What a binder needs to hold replication factor A protein 3

The target is replication factor A protein 3 from Lichtheimiaceae, and the chain shown may be only one domain of it.

Target sequence: MPAVNTLTVHSLIPDQYGIDIVVKVVHPIVSVELDDNGKKVRVYEHLVGDATGCIILKSQQDLKGVIRIKKGYTQIIDGYLRLVVTNENMESISDNNVNVLLQNNLSTIKFVRKI

Starting binder, a nanobody numbered sequentially along its chain: QVQLVESGGGLVQPGGSLRLSCAASGSDFSLYNHGWYRQAPGKQRELVAHINYRGNTDYADSVKGRFTISRDNAKNTVYLQMNSLKPEDTAVYYCNERLYDYIGGGGLYGEYSESWGQGTQVTVSS

This is the structural model for those sequences.
């Protein structure tokens, strides 16, 4: 009996919640330190993906390898789609081969306000 | 264009319940993502609950287990059931909707539209 419900990167849409997905970290994109409400927090963005496509992941950890995201969500940030996860909702996977389709990057679509 | 009208706010004692409604006047209600936001005096507007067009929901940590977002596509209405209300839930509550549209072949560019209601006051006080 297959346990996988076919959630894949290319199926992600804006404002999606409860995302359980396995992705490979391709490379870091940026890190920045934010001073938000009296606390300094380092935010990372990494390109991540699977065999169906790739997306920019926003998190608070410097990531490598293959990870499972539980309870991730998507958000449009500065016009572009991001996958977002908190630290407690990630775990590293050491025994899973994941190929990434770099051509299908969901985070390259710019959303602008219609008015 | 689209108008959103919130109702159901009021004064309630701690531990009480309220049900907010948000009636949308536009077409294509079932294609929109909806949210409830709130703003207390002197604070920034914050997300309370969200439901996307596929029915996925999410909640702020401070309301999880107490609030439930739902919608009725036949009535073009979004609801927020608020149980076990606390004084810190006091705020003006706003309904929001967003529609994302992909432009051009292959989805190379997108547009979104967003509408806000005028708000309904919720006050939790003994």
């Amino acid at each position: 009996m297959p346990a996988v419900n076919t959630l894949t990167v290319h199926s992600l849409i804006p404002d999606q919640y409860g995302i359980d997905i396995v992705v490979k970290v391709v490379h870091p994109i940026v890190s920045v330190e934010l001073d938000d409400n009296g606390k300094k927090v380092r935010v990372y963005e990494h390109l991540v993906g699977d065999a169906t496509g790739c997306i920019i992941l926003k998190s608070q950890q410097d990531l490598k390898g293959v990870i499972r995201i539980k309870k991730g969500y998507t958000q449009i940030i500065d016009g572009y789609l991001r996958l977002v996860v908190t630290n407690e909702n990630m775990e590293s996977i050491s025994d899973n081969n994941v190929n990434v389709l770099l051509q299908n990057n969901l985070s390259t679509i710019k959303f602008v306000r219609k008015i | 264009q689209v108008q959103l009208v919130e109702s159901g706010g009021g004064l309630v004692q701690p531990g009480g319940s309220l049900r907010l409604s948000c009636a949308a006047s536009g077409s294509d209600f079932s294609l929109y993502n909806h949210g409830w936001y709130r703003q207390a005096p002197g604070k920034q507007r914050e997300l309370v609950a969200h439901i996307n067009y596929r029915g996925n929901t999410d909640y702020a940590d401070s309301v999880k287990g107490r609030f439930t977002i739902s919608r009725d596509n036949a009535k073009n209405t979004v609801y927020l059931q608020m149980n076990s209300l606390k004084p810190e839930d006091t705020a003006v509550y706003y309904c929001n909707e967003r529609l994302y549209d992909y432009i051009g072949g292959g989805g190379l560019y997108g547009e979104y539209s967003e509408s806000w209601g005028q708000g309904t006051q919720v006050t939790v006080s003994s």

All structures here, and all effects on binding, are computed by a prediction model; none has been measured in a laboratory.

Trial 1. I'm worried that the swap R to Y at position 54, in the binder's second binding loop, might wreck binding. Should I be?

Result: Yes, binding is predicted to worsen by a large margin, so the starting design stays the current lead. R54 lies against the target's I13. The model finds no reliable pose for Y54, so its new contacts are unknown. Tyrosine could in principle also cover I13, and the contacts do not explain so large a loss.

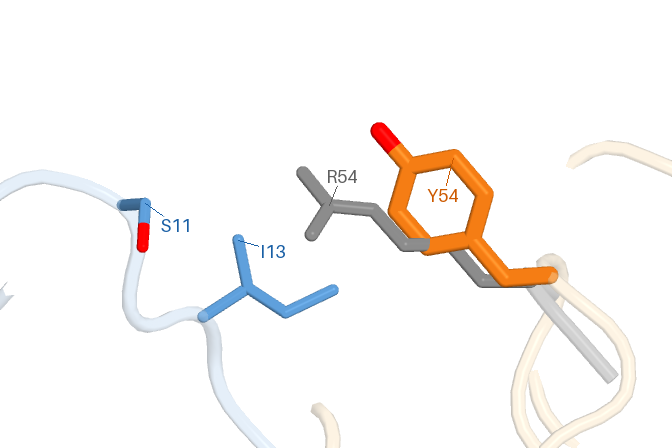
R to Y at position 54, laid onto the earlier design's pose, with the old side chain gray, the new one orange and the target's S11 and I13 blue. Dashes in these pictures mark polar contacts in a single prediction; the text follows the consensus of the predictions, so the two can differ.

Trial 2. Evaluate how four swaps made together affect this binder: N to S at position 56 in the second loop, and Y to R at position 100, L to G at position 108 and Y to E at position 109 in the third.

Result: The variant is predicted to fall far short of the current lead, which stays. Y100 covers the target's P14, D15, I76 and F111 and hydrogen-bonds to D15, while Y109 rests on V112. N56 and L108 make only slight contact. No trustworthy pose emerges for the variant. A likely reason is that charged side chains replace two aromatic ones beside greasy target residues, but the four effects can't be separated.

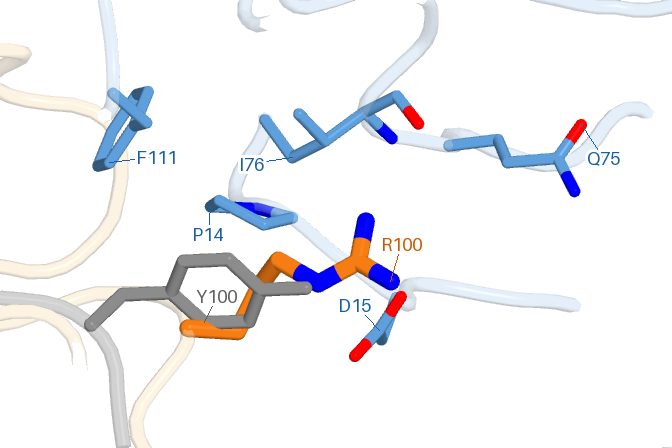
Y to R at position 100, laid onto the earlier design's pose, with the target's P14, D15, Q75, I76 and F111.

Trial 3. Should R to Y at position 54, combined with Y to V at position 100, go into the affinity-maturation round?

Result: No; the pair is predicted to weaken binding, and the current lead stays. R54 sits on the target's I13, and Y100 reaches P14, D15, I76 and F111. Valine is greasy but small, and it cannot hydrogen-bond to D15 through its side chain, which may be part of the trouble. The variant's pose is too uncertain to say what it touches, and the two swaps share the blame.

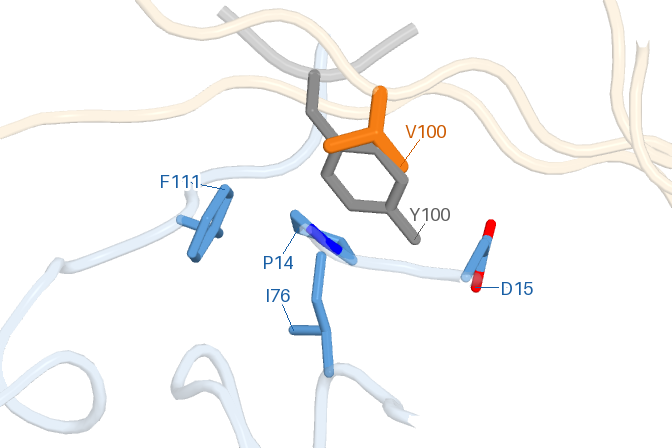
Y to V at position 100, with the target's P14, D15, I76 and F111.

Trial 4. With respect to the target, does a variant with N to I at position 52, Y to M at position 53, L to F at position 108 and Y to F at position 112 bind more tightly than the current lead?

Result: No; binding is predicted to be much weaker, and the current lead stays. N52 hydrogen-bonds to the backbone of the target's D15, a bond isoleucine's side chain cannot make. That is one plausible cost. Y53 rests on I13, L108 grazes I109, and Y112 covers F111, V112 and R113 while its backbone pairs with V112 and K114. With no dependable pose, the contribution of each swap stays open.

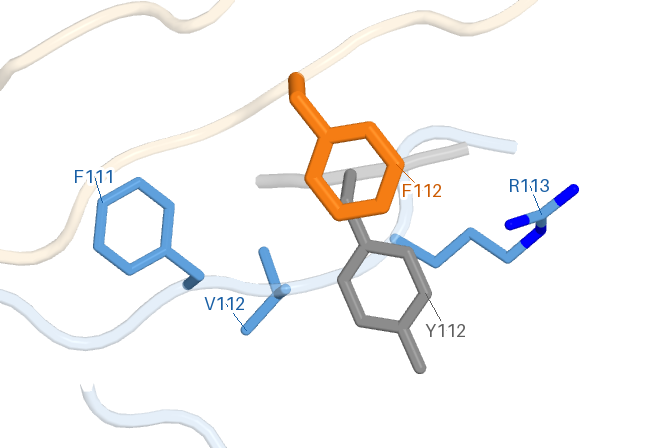
Y to F at position 112, with the target's F111, V112 and R113.

Trial 5. Is the variant with Y to R at position 53 and G to D at position 110 a stronger or weaker binder than the current lead?

Result: Weaker, by prediction, so the current lead stays. Y53 lies on the target's greasy I13, and G110 pairs backbone to backbone with K110 and V112. Aspartate is bulkier than glycine, so it may crowd that pairing. The new pose is unclear, and neither swap is tested alone.

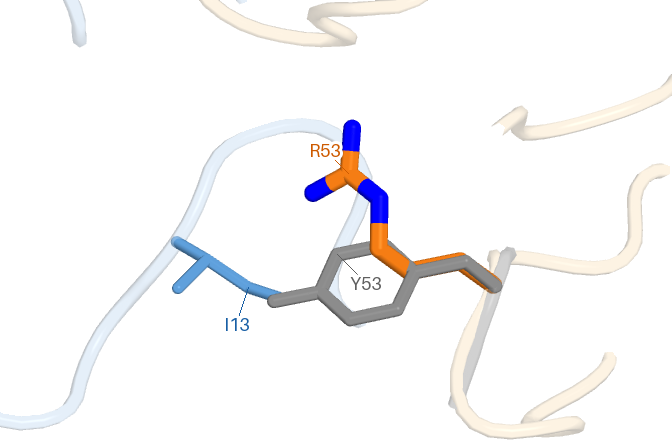
Y to R at position 53, laid onto the earlier design's pose, with the target's I13.

Trial 6. I'm worried that Y to D at position 112, in the third loop, might wreck binding. Should I be?

Result: Yes, a large loss is predicted, and the current lead stays. Y112 covers the target's F111, V112 and R113, and its backbone pairs with V112 and K114. Here the swap stands alone, so the loss belongs to it. Aspartate is small and charged, and probably a poor cover for F111 and V112. The model gives no firm pose to confirm this.

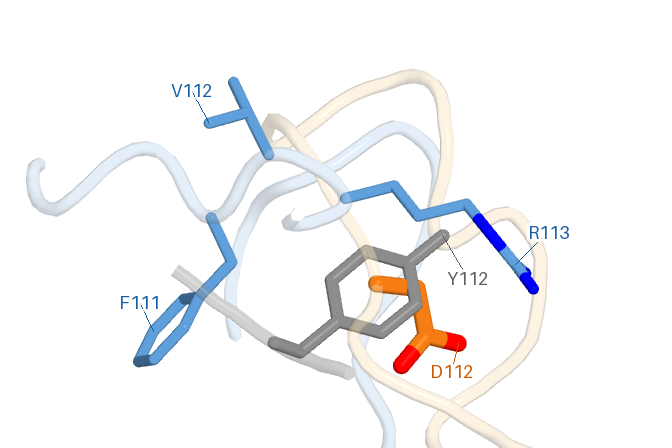
Y to D at position 112, laid onto the earlier design's pose, with the target's F111, V112 and R113.

Trial 7. Evaluate how R to E at position 54, D to I at position 58, Y to A at position 109 and G to E at position 110 together affect this binder.

Result: The variant is predicted to do far worse than the current lead, which stays. R54 touches the target's I13, D58 touches Y17, Y109 touches V112, and G110 pairs with the backbone of K110 and V112. Alanine is much smaller than tyrosine, so cover over V112 probably shrinks. The variant's own contacts can't be read with confidence, and no single swap can be blamed.

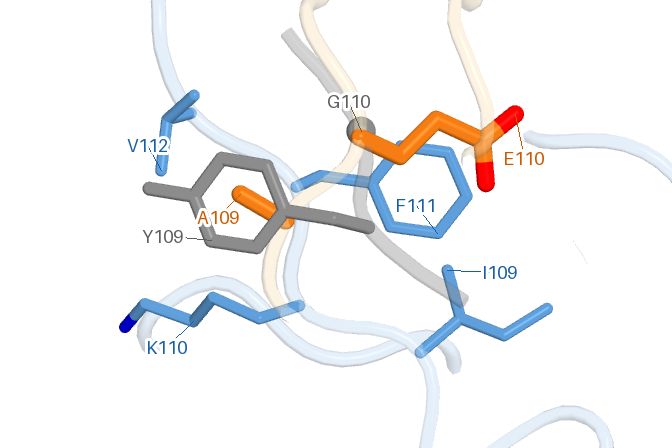
G to E at position 110 and Y to A at position 109, with the target's I109, K110, F111 and V112.

Trial 8. Should D to F at position 58 and G to H at position 107 go into the affinity-maturation round?

Result: Yes; the pair is predicted to improve binding, and both swaps are carried forward in a new current lead. F58 stays on the target's Y17, where D58 was, and H107 grazes I109, where G107 had no steady contact. The hydrogen bond from N52 to the backbone of D15 disappears. Phenylalanine's aromatic ring may suit Y17 better than a charged aspartate, though the pair was not split.

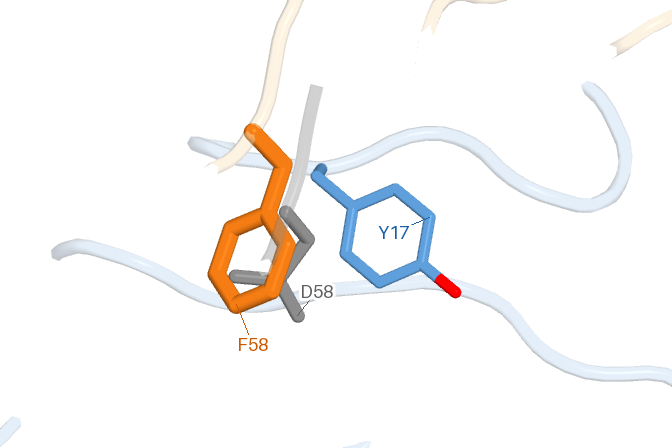
D to F at position 58, with the target's Y17.

Trial 9. With respect to the target, does a variant with Y to R at position 100, D to L at position 101, G to T at position 110 and Y to E at position 112 bind more tightly than the current lead?

Result: No; binding is predicted to be far weaker, and the current lead stays. Y100 and Y112 both cover the target's F111, with Y100 also reaching P14, D15 and I76. D101 only brushes F111, and G110 pairs with the backbone of K110 and V112. Trading two aromatic rings for charged side chains probably hurts, but the pose is unreliable and the swaps are entangled.

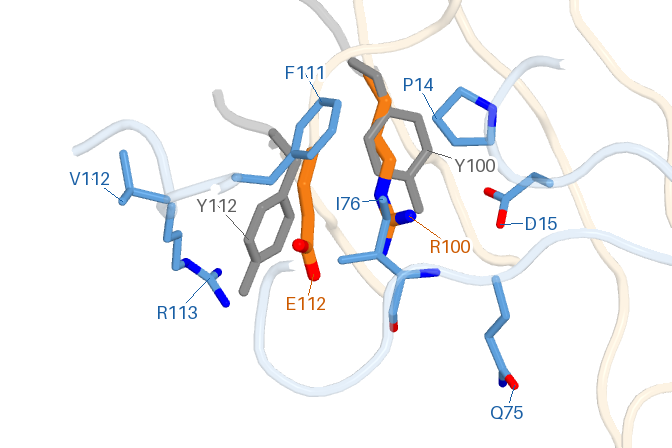
Y to E at position 112 and Y to R at position 100, laid onto the earlier design's pose, with the target's P14, D15, Q75, I76, F111, V112 and R113.

Trial 10. Is the variant with N to K at position 56, in the second loop, a stronger or weaker binder than the current lead?

Result: Much weaker, by prediction, so the current lead stays. N56 has no steady contact in this lead, and K56 only grazes the target's Y17. Meanwhile the binder's R54 loses its hold on I13. The lysine may disturb its neighbors, but the contacts account for only part of so large a drop.

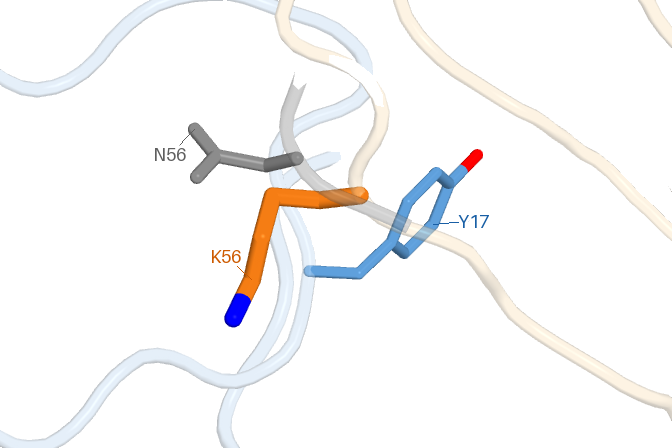
N to K at position 56, with the target's Y17.

Trial 11. I'm worried that Y to L at position 100 might wreck binding. Should I be?

Result: Yes, binding is predicted to worsen greatly, and the current lead stays. Y100 covers the target's P14, D15, I76 and F111 and hydrogen-bonds to D15. Leucine is greasy too, but it has no aromatic ring and no hydroxyl, so grease alone is probably not enough here. This swap is tested by itself, though its pose remains uncertain.

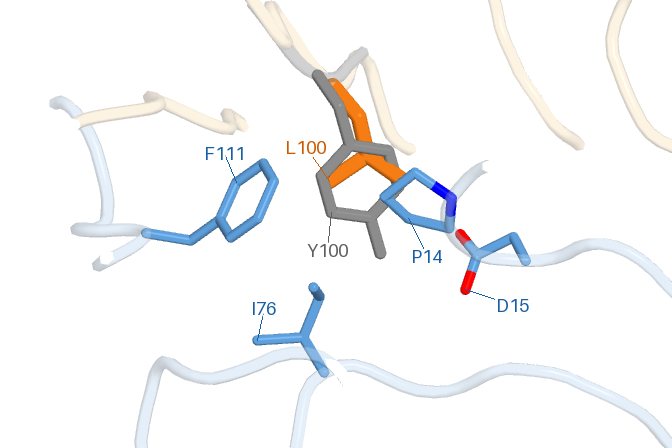
Y to L at position 100, with the target's P14, D15, I76 and F111.

Trial 12. Evaluate how R to Y at position 54, D to S at position 101, Y to F at position 102 and S to E at position 113 together affect this binder.

Result: The variant is predicted to outperform the current lead, and all four swaps are carried forward. F102 keeps the target's I109 and F111 and adds I13 and P14. E113 forms a salt bridge with K114, which S113 only brushed; opposite charges plausibly help. S101 still grazes F111. Y54 gives up R54's bond to the backbone of S11 and most of its contact with I13. H50 and N52 gain hydrogen bonds to Y17 and the D15 backbone, while Y100 loses its bond to D15. The credit is shared.

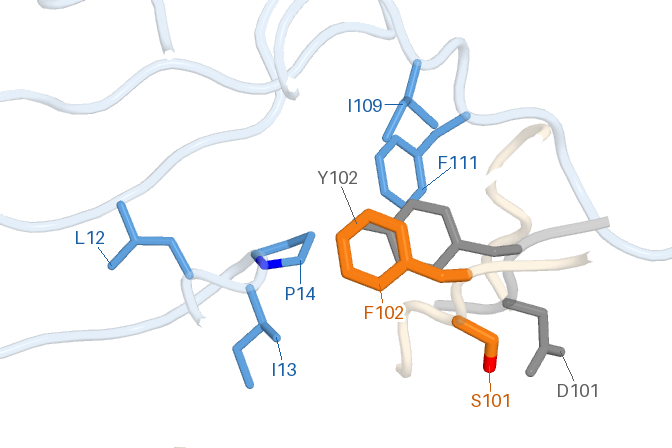
Y to F at position 102 and D to S at position 101, with the target's L12, I13, P14, I109 and F111.

Trial 13. Should R to V at position 98 and G to L at position 110 go into the affinity-maturation round?

Result: No; the pair is predicted to undermine binding badly, and the current lead stays. R98 forms a salt bridge with the target's D15, and uncharged valine cannot. That loss probably matters, but G110, which pairs with the backbone of K110 and V112, changes too. The pose is too doubtful to divide the blame.

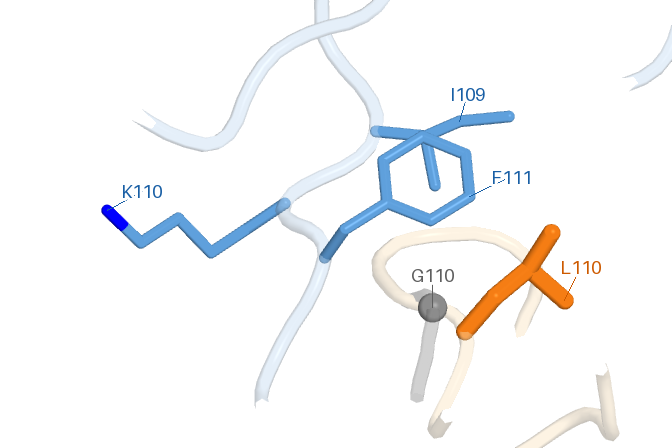
G to L at position 110, with the target's I109, K110 and F111.

Trial 14. With respect to the target, does the variant with L to S at position 31, in the first loop, bind more tightly than the current lead?

Result: Yes, tighter binding is predicted, and S31 is carried forward. Neither L31 nor S31 has a steady contact with the target. Elsewhere, Y109 loosens from V112 and the salt bridge from E113 to K114 is lost, so the contacts do not explain the gain.

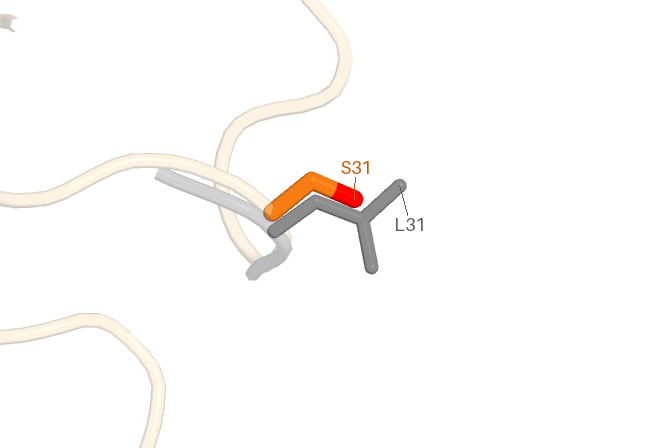
L to S at position 31, with no target residue close enough to be drawn.

Trial 15. Is the variant with H to Q at position 107 and E to F at position 111 a stronger or weaker binder than the current lead?

Result: Much weaker, by prediction, so the current lead stays. H107 now rests on the target's H10 and I109, and E111 lies along K114. Phenylalanine removes a negative charge beside that positive lysine, a plausible cost. No solid pose is available, and the two swaps are not separated.

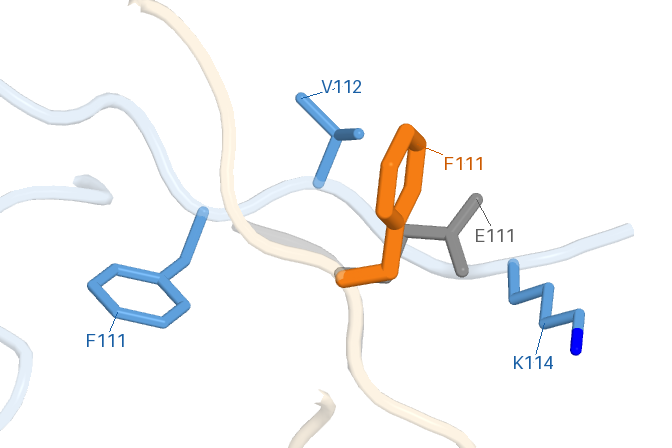
E to F at position 111, with the target's F111, V112 and K114.

Trial 16. I'm worried that Y to L at position 54, F to L at position 102, Y to W at position 109 and E to Q at position 111 might together wreck binding. Should I be?

Result: Yes, a large loss is predicted, and the current lead stays. L102 keeps the target's I109 and F111 but loses I13 and P14, perhaps because it lacks phenylalanine's broad ring. L54 shifts its slight contact from Q16 to I13, W109 settles on V112, and Q111 stays on K114. Y100 regains its bond to D15 and E113 its salt bridge to K114, but N52 leaves Y17 and F58 leaves Y73. Which swap costs most is unknown.

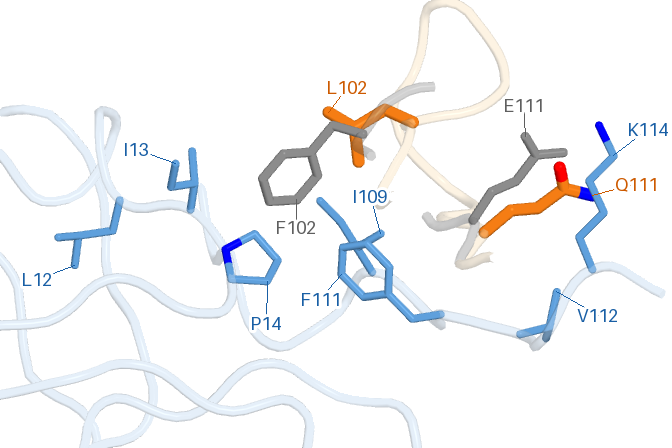
F to L at position 102 and E to Q at position 111, with the target's L12, I13, P14, I109, F111, V112 and K114.

Trial 17. Evaluate how Y to R at position 54, F to Y at position 102, H to G at position 107 and E to S at position 113, which together restore four starting residues, affect this binder.

Result: The variant is predicted to fall far below the current lead, which stays. R54 regains I13 and the backbone of S11 on the target, and Y53, Y100 and Y109 regain contacts too. But Y102 loses I13 and P14, G107 loses H10, and S113 only brushes K114. Hydrogen bonds from N33 and N52 to D15, and from H50 to Y17, also vanish. Losing these polar bonds may outweigh the gains, though the swaps act together.

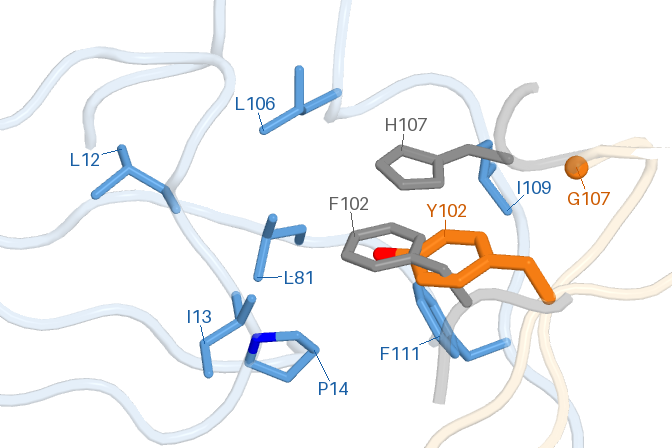
F to Y at position 102 and H to G at position 107, with the target's L12, I13, P14, L81, L106, I109 and F111.

The best design overall is the one from trial 14. It carries S31, Y54, F58, S101, F102, H107 and E113, and is predicted to bind far better than the starting design.

Best design: QVQLVESGGGLVQPGGSLRLSCAASGSDFSSYNHGWYRQAPGKQRELVAHINYYGNTFYADSVKGRFTISRDNAKNTVYLQMNSLKPEDTAVYYCNERLYSFIGGGHLYGEYEESWGQGTQVTVSS

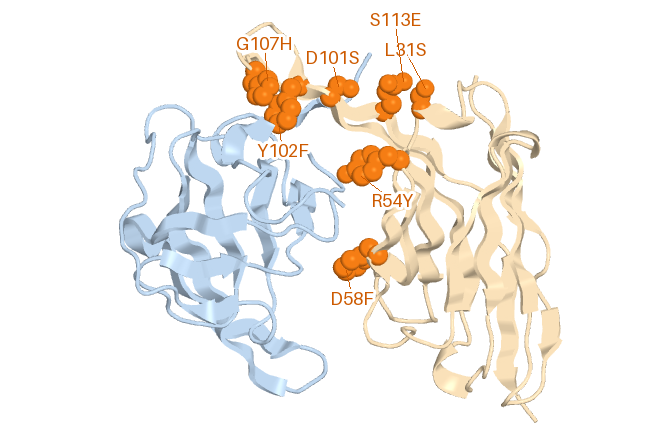
The whole final complex, with the target pale blue, the binder pale orange and the side chains that differ from the start shown as orange spheres.

What does this target want from a binder? The predictions favor an aromatic core in the third loop. Y100 covers P14, I76 and F111, and Y112 covers F111 and V112; leucine at 100 and aspartate at 112 each fail alone. F102 also looks favorable, since the leucine and tyrosine variants lose ground, though only in mixed sets. F58 against Y17 and Y73, and H107 against H10 and I109, belong to the best design, but neither is proven alone.

Around that core, the predictions favor matched polarity: R98 for the target's D15, acids at 111 and 113 near K114, and N33, H50 and N52 for hydrogen bonds to D15 and Y17. The evidence at these positions is shared with other swaps or comes from contacts alone. G110 is best left as glycine, as all four replacements accompany losses, though never by themselves.

Avoid lysine at 56, which fails alone. Treat position 54 with care: tyrosine fails alone in the starting design yet sits in the best one, so its value seems to depend on its surroundings. And S31 is a reminder that a helpful swap need not touch the target at all.